Biochemist: The target is capsule biosynthesis phosphatase, with this sequence: MTLIAIDFDKTLTDDSGDPYKAGGETPDEEMVEFVRSLKEDLNYDIIVWTARPWSHAGHIAGLLTMWGVPYNGLKCEKGGAEVYVDDRAVNHNHPDWQSRVISLADNDNHDPNQRVLGEYEERDGRVPNDD

The starting design is a 94-residue minibinder: SWRYPNPYYVSKMSEDELKKLSINQLKYVIRFANKYMKLAVILIKMAKKTLKETDDEDEKENSEAFIKQLKVFYDNLDKTYDTAKEVLEEKEAQ

Modelled complex:
């Protein structure tokens, strides 16, 4: 079983609304469609998690229903931080973020296509990173 | 490729987008819009119950905001429903 945690604010919501005021939430449609693919096409389990308090849970669940986001669970009060340092995190604002998510979820999280091959002394003094 | 759309997308579909759909896809959109209009009414009722019963001021504010969002969602779905029926009638007359 593979579980993917998807953040709510500025991840499932886009930047176009009022993200800090109730009623300003609008969905990031690309993210919504990706989560649908993760759960419906690839059969991953989805938890939506958020730093928002549990008093928002009904509203958030309702928005996820309105937007058609499939999920297995909702976790409020995930523990907010200014910065997350984590080997399993993907920033969806970076290039190729969807491929990165799939790579991590698949447990075969090495991506040889991401390697820069030109400056390798790679065969002469390096073990290939294909475990 | 066209996958069956999510409810938010359906609520935002333009007439031009609806005109590109087949007869069977339009019939699906009409049923789908109706289903989510009914769900929106249920969610409004639940949010109104929360608003009435809670003494948590943050939950009250969120419930009021959500009811407003649901009413907009319902109205948008109603517009999609009507437009899709008109487009379907035109296609079936051809």
């Amino acid at each position: 079983m593979t579980l993917i945690a998807i953040d709510f604010d500025k991840t499932l919501t886009d930047d176009s609304g009022d993200p800090y005021k109730a009623g300003g939430e609008t969905p990031d449609e690309e993210m919504v469609e990706f989560v649908r693919s993760l759960k419906e096409d690839l059969n991953y389990d989805i938890i939506v998690w958020t730093a928002r308090p549990w008093s928002h849970a009904g509203h958030i669940a309702g928005l996820l229903t309105m937007w058609g986001v499939p999920y297995n669970g909702l976790k409020c009060e995930k523990g907010g931080a200014e910065v997350y340092v984590d080997d399993r995190a993907v920033n969806h604002n970076h290039p190729d973020w969807q491929s990165r998510v799939i790579s991590l979820a698949d447990n075969d999280n090495h991506d040889p296509n991401q390697r820069v091959l030109g400056e390798y002394e790679e065969r002469d003094g390096r073990v290939p990173n294909d475990d | 490729s066209w996958r069956y759309p999510n409810p938010y997308y359906v609520s935002k579909m333009s007439e031009d987008e609806l005109k590109k759909l087949s007869i069977n896809q339009l019939k699906y959109v009409i049923r789908f819009a109706n289903k989510y209009m009914k769900l929106a009414v249920i969610l409004i009722k639940m949010a109104k119950k929360t608003l009435k019963e809670t003494d948590d001021e943050d939950e009250k504010e969120n419930s009021e905001a959500f009811i407003k969002q649901l009413k907009v969602f319902y109205d948008n779905l109603d517009k999609t429903y009507d437009t899709a029926k008109e487009v379907l009638e035109e296609k079936e007359a051809q």

How does it sit on the target?

Structural biologist: It has no reliable placement. All structures here, and all verdicts on whether an edit helps or harms binding, are computed rather than measured.

Biochemist: Each trial builds on the best design so far, the reference. The first is N62L, in binder helix 4, where Asn62 has no dependable contacts to describe. Is this variant predicted to bind worse than the start?

Structural biologist: No, better, and it becomes the reference. The binder now has a defined position, with Leu62 against target Pro19, Tyr20, His56 and His59. These rings probably suit a nonpolar side chain better than an amide.

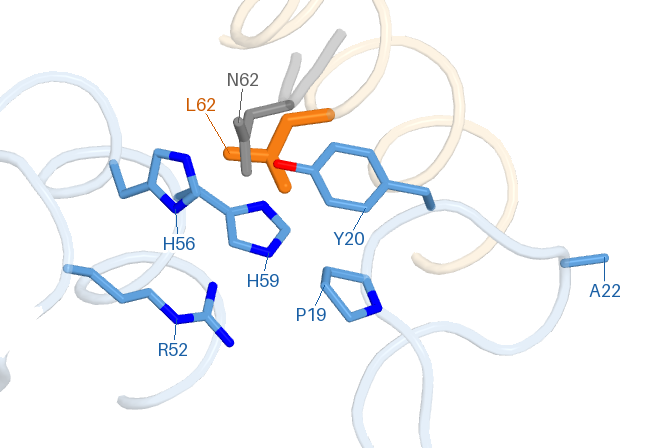
N62L near target Pro19, Tyr20, His56 and His59, with the old side chain gray, the new one orange and target residues blue. Here and below, any dashes link polar atoms that lie close in one sampled model; a bond that most other predictions lack is treated as absent in the text.

Biochemist: Binder Arg3, in a loop, forms salt bridges with target Glu40 and Asp41, close to the target's like-charged Arg36. Would R3Y strengthen the grip?

Structural biologist: No, the predicted grip is far weaker, and the placement becomes uncertain. The likely cause is that neutral tyrosine cannot replace those salt bridges.

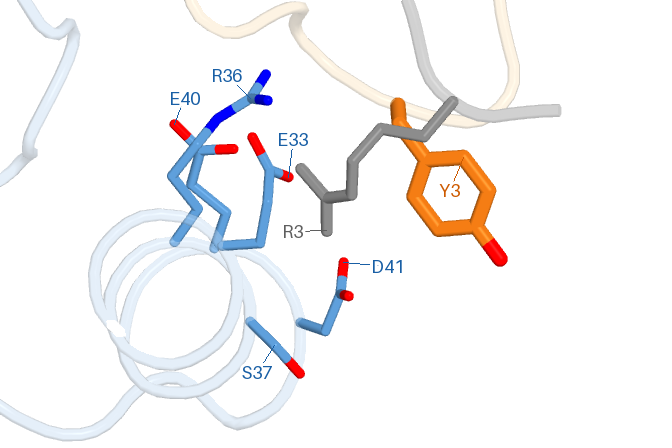
R3Y laid onto the earlier pose, near target Arg36, Glu40 and Asp41.

Biochemist: R3I+L43R+F66N changes that arginine too. Binder Leu43, in helix 3, rests on target Gly62 and Thr65, and binder Phe66, in helix 4, on target His59, Gly62 and Leu63. Is binding worse or better?

Structural biologist: Far worse in the prediction, with no trustworthy pose. Losing the salt bridges and making two nonpolar contacts polar could each contribute.

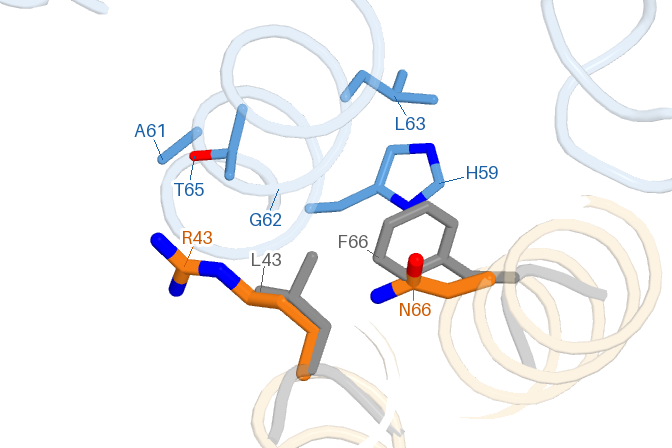
L43R and F66N laid onto the earlier pose, near target His59, Gly62, Leu63 and Thr65.

Biochemist: Next is Y4P+F66L+L70G. Besides Phe66, it replaces binder Tyr4, a loop residue with a backbone hydrogen bond to target Arg36, and Leu70 of helix 4, which grazes target Met66. Does it bind worse than the reference?

Structural biologist: No, it is predicted to bind far better, and all three edits carry forward. Pro4 keeps the backbone bond, Leu66 meets target His59 and Gly62, and Gly70 remains marginal. Binder Asn6 gains contacts with target Val32 and Glu33, and binder Leu39 with target Thr65, while binder Asp58 leaves target Tyr20 and His56. Proline may stiffen the loop and smaller side chains may let the helix settle, but no edit can be singled out.

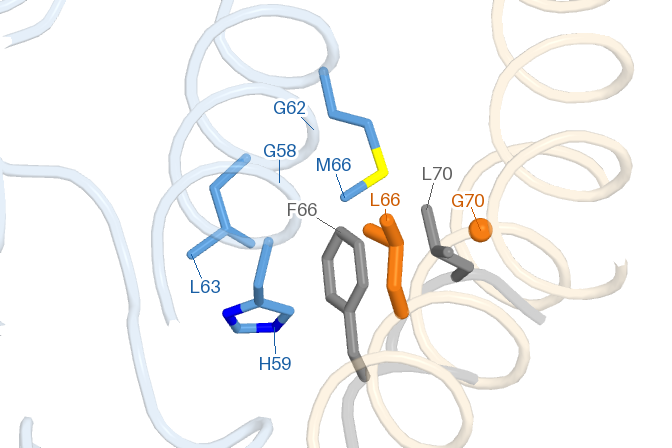
F66L and L70G near target His59, Gly62 and Met66.

Biochemist: In this reference, binder Arg3 pairs only with target Asp41. Would R3A tighten the hold?

Structural biologist: No, the modelled hold is much weaker. Ala3 makes no lasting contact, and binder Pro4 and Asn6 lose their hydrogen bonds to the target. The arginine seems to anchor the whole loop.

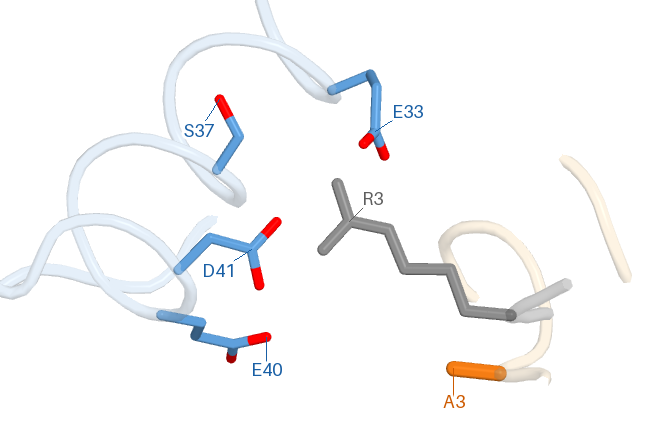
R3A near target Glu33, Glu40 and Asp41.

Biochemist: Binder Tyr9, in helix 1, only brushes target Glu29. Is binding worse or better with Y9R?

Structural biologist: Better, as computed, so this is the new reference. Arg9 lies against Glu29 and forms a salt bridge with it. Complementary charge probably makes a marginal contact useful.

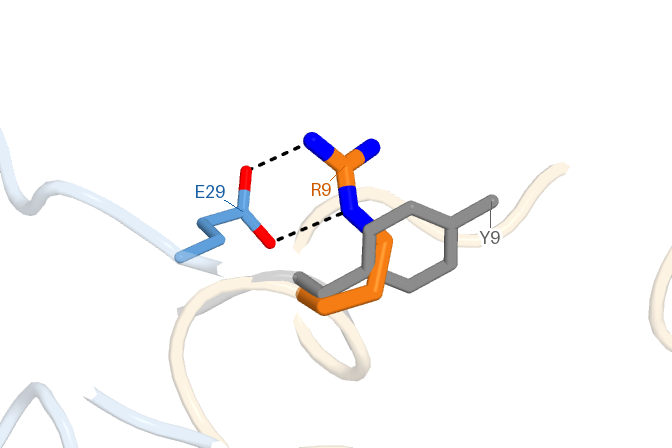
Y9R beside target Glu29.

Biochemist: Binder Ala65, in helix 4, sits against Ala22 in a target loop. Is the A65M variant a poorer binder?

Structural biologist: Yes, it is predicted to be worse. Met65 reaches target Gly24 and His59 instead, while binder Gln69 loses its hydrogen bond to that histidine. The longer side chain may crowd a close fit.

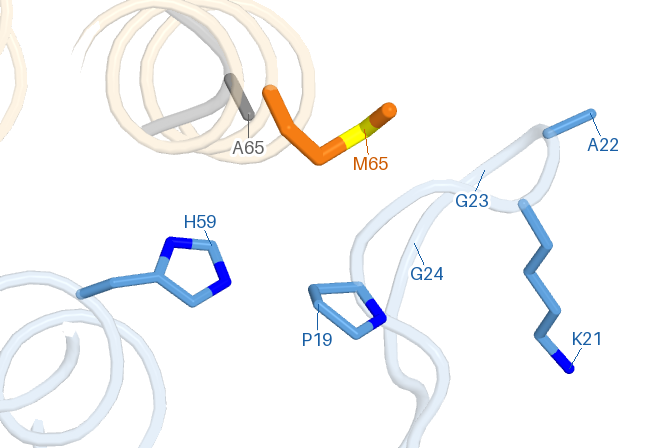
A65M near target Ala22, Gly24 and His59.

Biochemist: Would L43Y strengthen the grip where binder Leu43 meets target Gly62 and Thr65?

Structural biologist: No, it weakens the computed grip. Tyr43 keeps both contacts, adds target Ala61 and hydrogen-bonds to Thr65, but binder helix 4 loses its packing against target Ala22 and Gly23. The ring may shift the binder, costing more than it gains.

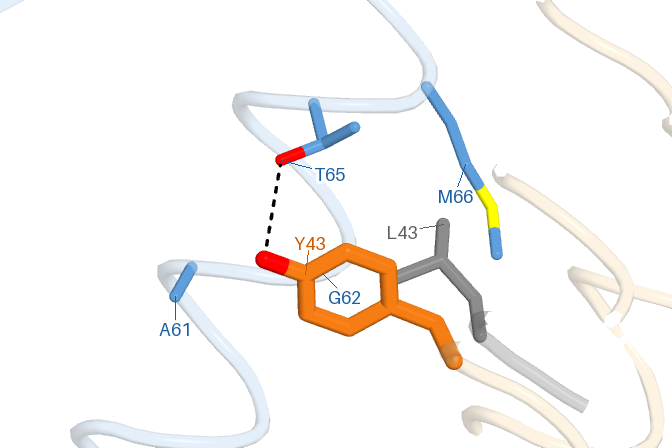
L43Y near target Ala61, Gly62 and Thr65.

Biochemist: Binder Glu61, in helix 4, leans on target Ala22. Does E61M make binding worse or better?

Structural biologist: Far worse, by prediction. Met61 finds no stable partner, although binder Gln69 gains a hydrogen bond to target Glu25. These contacts do not explain so large a drop.

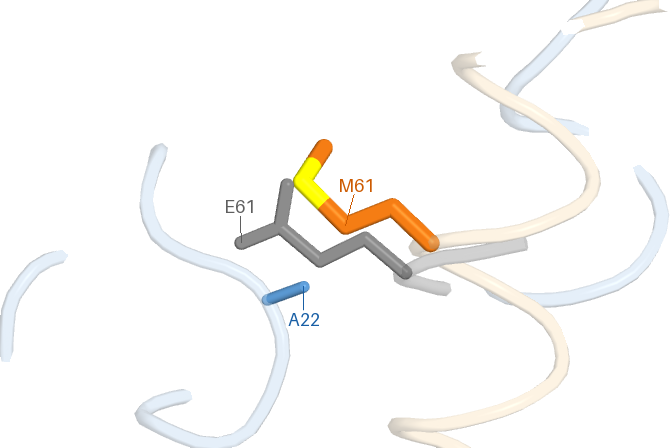
E61M beside target Ala22.

Biochemist: Binder Tyr36, in helix 3, skims target Thr65 and Gly68. Is Y36R worse than the reference?

Structural biologist: Yes, predicted binding is far worse. Arg36 of the binder hydrogen-bonds to the backbone of target Thr65, but binder Asn6, Arg9 and Leu43 each lose a contact. The tyrosine may help hold the binder's own surface in shape.

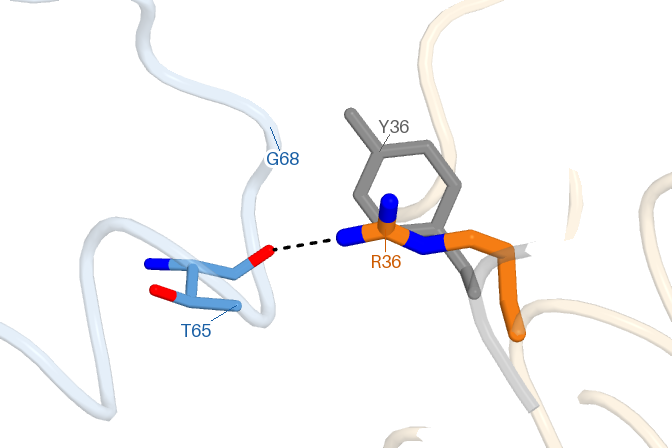
Y36R near target Thr65 and Gly68.

Biochemist: Binder Phe73, in helix 4, presses on target Met66. Would F73L strengthen binding?

Structural biologist: No, it is expected to weaken it greatly. Leu73 still touches Met66, but binder Leu39 leaves target Thr65, and binder Glu61 and Ala65 leave target Ala22. Aromatic rings pair well with methionine, and this one may also set the helix's position.

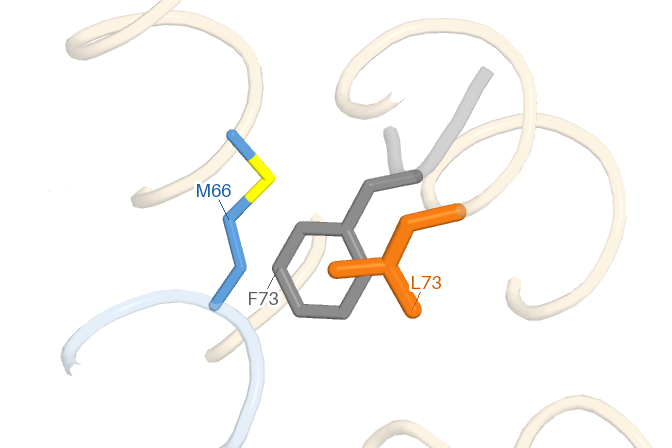
F73L beside target Met66.

Biochemist: R3Y+P4Y+L62N alters three binder residues: Arg3, now paired with target Glu40 and Asp41; Pro4, backbone-bonded to target Arg36; and Leu62, against target His56 and His59. Worse or better?

Structural biologist: Far worse in the model. Tyr3 has no steady partner, although Tyr4 keeps the backbone bond and Asn62 hydrogen-bonds to both histidines. R3Y was very damaging alone, so it could suffice to explain this.

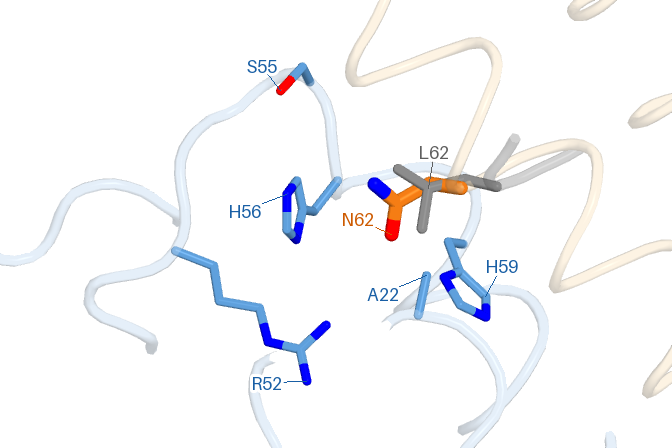
L62N near target Ser55, His56 and His59.

Biochemist: E61F puts a ring where binder Glu61 touches target Ala22. Does that variant bind worse?

Structural biologist: Yes, far worse, as predicted. Phe61 lies against target Pro19 and Tyr20, while binder Ala65 loses target Ala22 and binder Gln69 loses target Gly23 and His59. The new packing seems to come at the expense of neighbouring contacts.

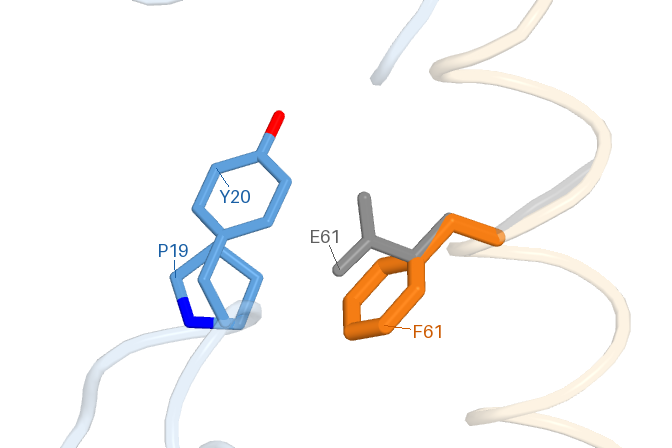
E61F near target Pro19 and Tyr20, with the old binder laid onto the new pose.

Biochemist: Binder Tyr8, in helix 1, nestles against target Pro27, Glu29 and Trp67. Binder Phe32, in helix 3, and Glu59, in helix 4, just reach target Arg36 and Ser55, respectively. Would Y8T+F32W+E59D improve the grip?

Structural biologist: No, the predicted grip is far weaker, and no clear pose remains. Losing the tyrosine's broad packing surface is a plausible cause, but the other edits cannot be excluded.

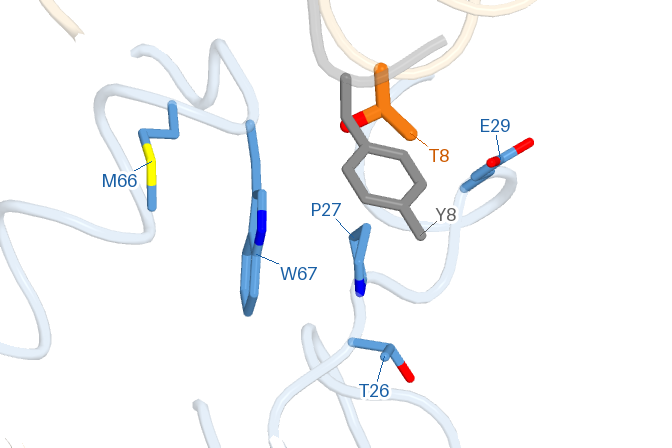
Y8T near target Pro27, Glu29 and Trp67.

Biochemist: Is binding worse or better with E61W, again at binder Glu61's contact with target Ala22?

Structural biologist: Predicted binding is far worse. Trp61 touches target Lys21 and Ala22, while binder Leu39 loses target Thr65. Methionine, phenylalanine and tryptophan all fare badly here, suggesting that glutamate's charge or polarity matters more than its modest contact implies.

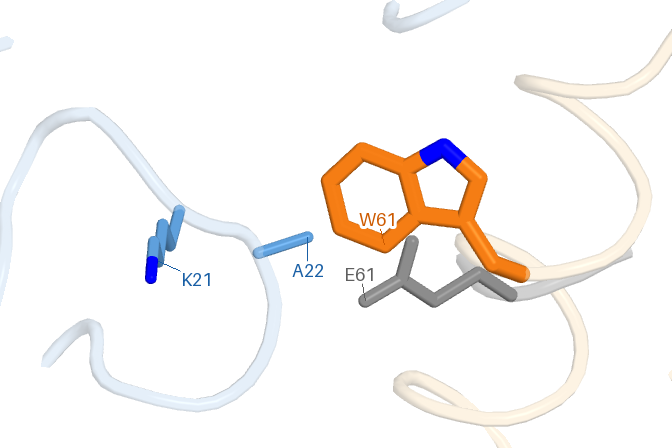
E61W near target Lys21 and Ala22.

Biochemist: Binder loop residue Asn6 lies against target Val32, Glu33 and Arg36, with side-chain and backbone hydrogen bonds to Glu33. Is N6Y worse than the reference?

Structural biologist: Yes, computed binding is far worse. Tyr6 still meets Val32 and Arg36 but hydrogen-bonds to target Glu29 instead, and binder Arg9 loses its packing there. The compact amide probably fits Glu33 in a way the ring cannot.

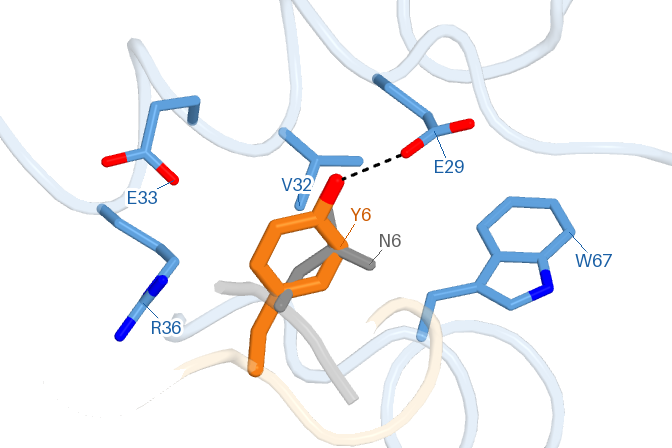
N6Y near target Glu29, Val32, Glu33 and Arg36.

Biochemist: Which design ranks best overall?

Structural biologist: The one carrying Y4P+Y9R+N62L+F66L+L70G. It has a confidently modelled interface and is predicted to bind far better than the start. Its sequence is: SWRPPNPYRVSKMSEDELKKLSINQLKYVIRFANKYMKLAVILIKMAKKTLKETDDEDEKELSEALIKQGKVFYDNLDKTYDTAKEVLEEKEAQ

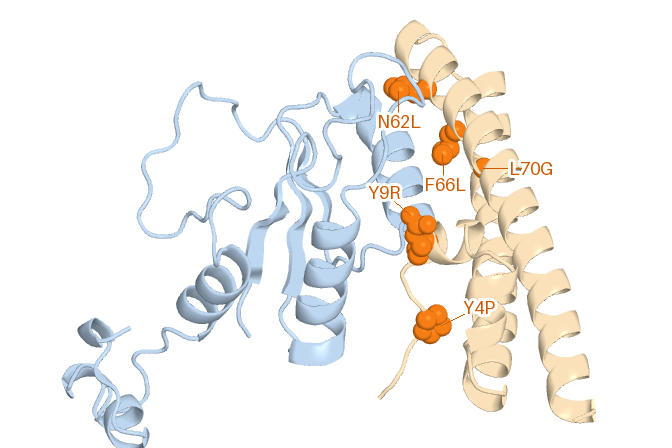
The final complex, with the target pale blue, the binder pale orange and side chains that differ from the start as orange spheres.

Biochemist: What does this target want from a binder?

Structural biologist: Near the binder's N-terminus, the predictions favor partners for the target's acids: Arg3 for target Glu40 and Asp41, Arg9 for target Glu29, and Asn6 for target Glu33. Binder Pro4 supplies a backbone hydrogen bond, and binder Pro7 and Tyr8 set their rings against target Trp67.

Along the binder's helices, they favor closely fitted nonpolar side chains: Leu62 against target His56 and His59, Leu43 and Leu66 over target Gly62, small Ala65 beside target Ala22, and aromatic Phe73 on target Met66. Binder Pro4, Leu66 and Gly70 are supported only as a group.

They disfavor removing binder Arg3's charge, adding bulk at binder positions 6, 43 or 65, making Glu61 hydrophobic, shrinking Phe73, or swapping Tyr36 for arginine. A new local contact often comes with losses elsewhere, so judge each edit across the whole interface.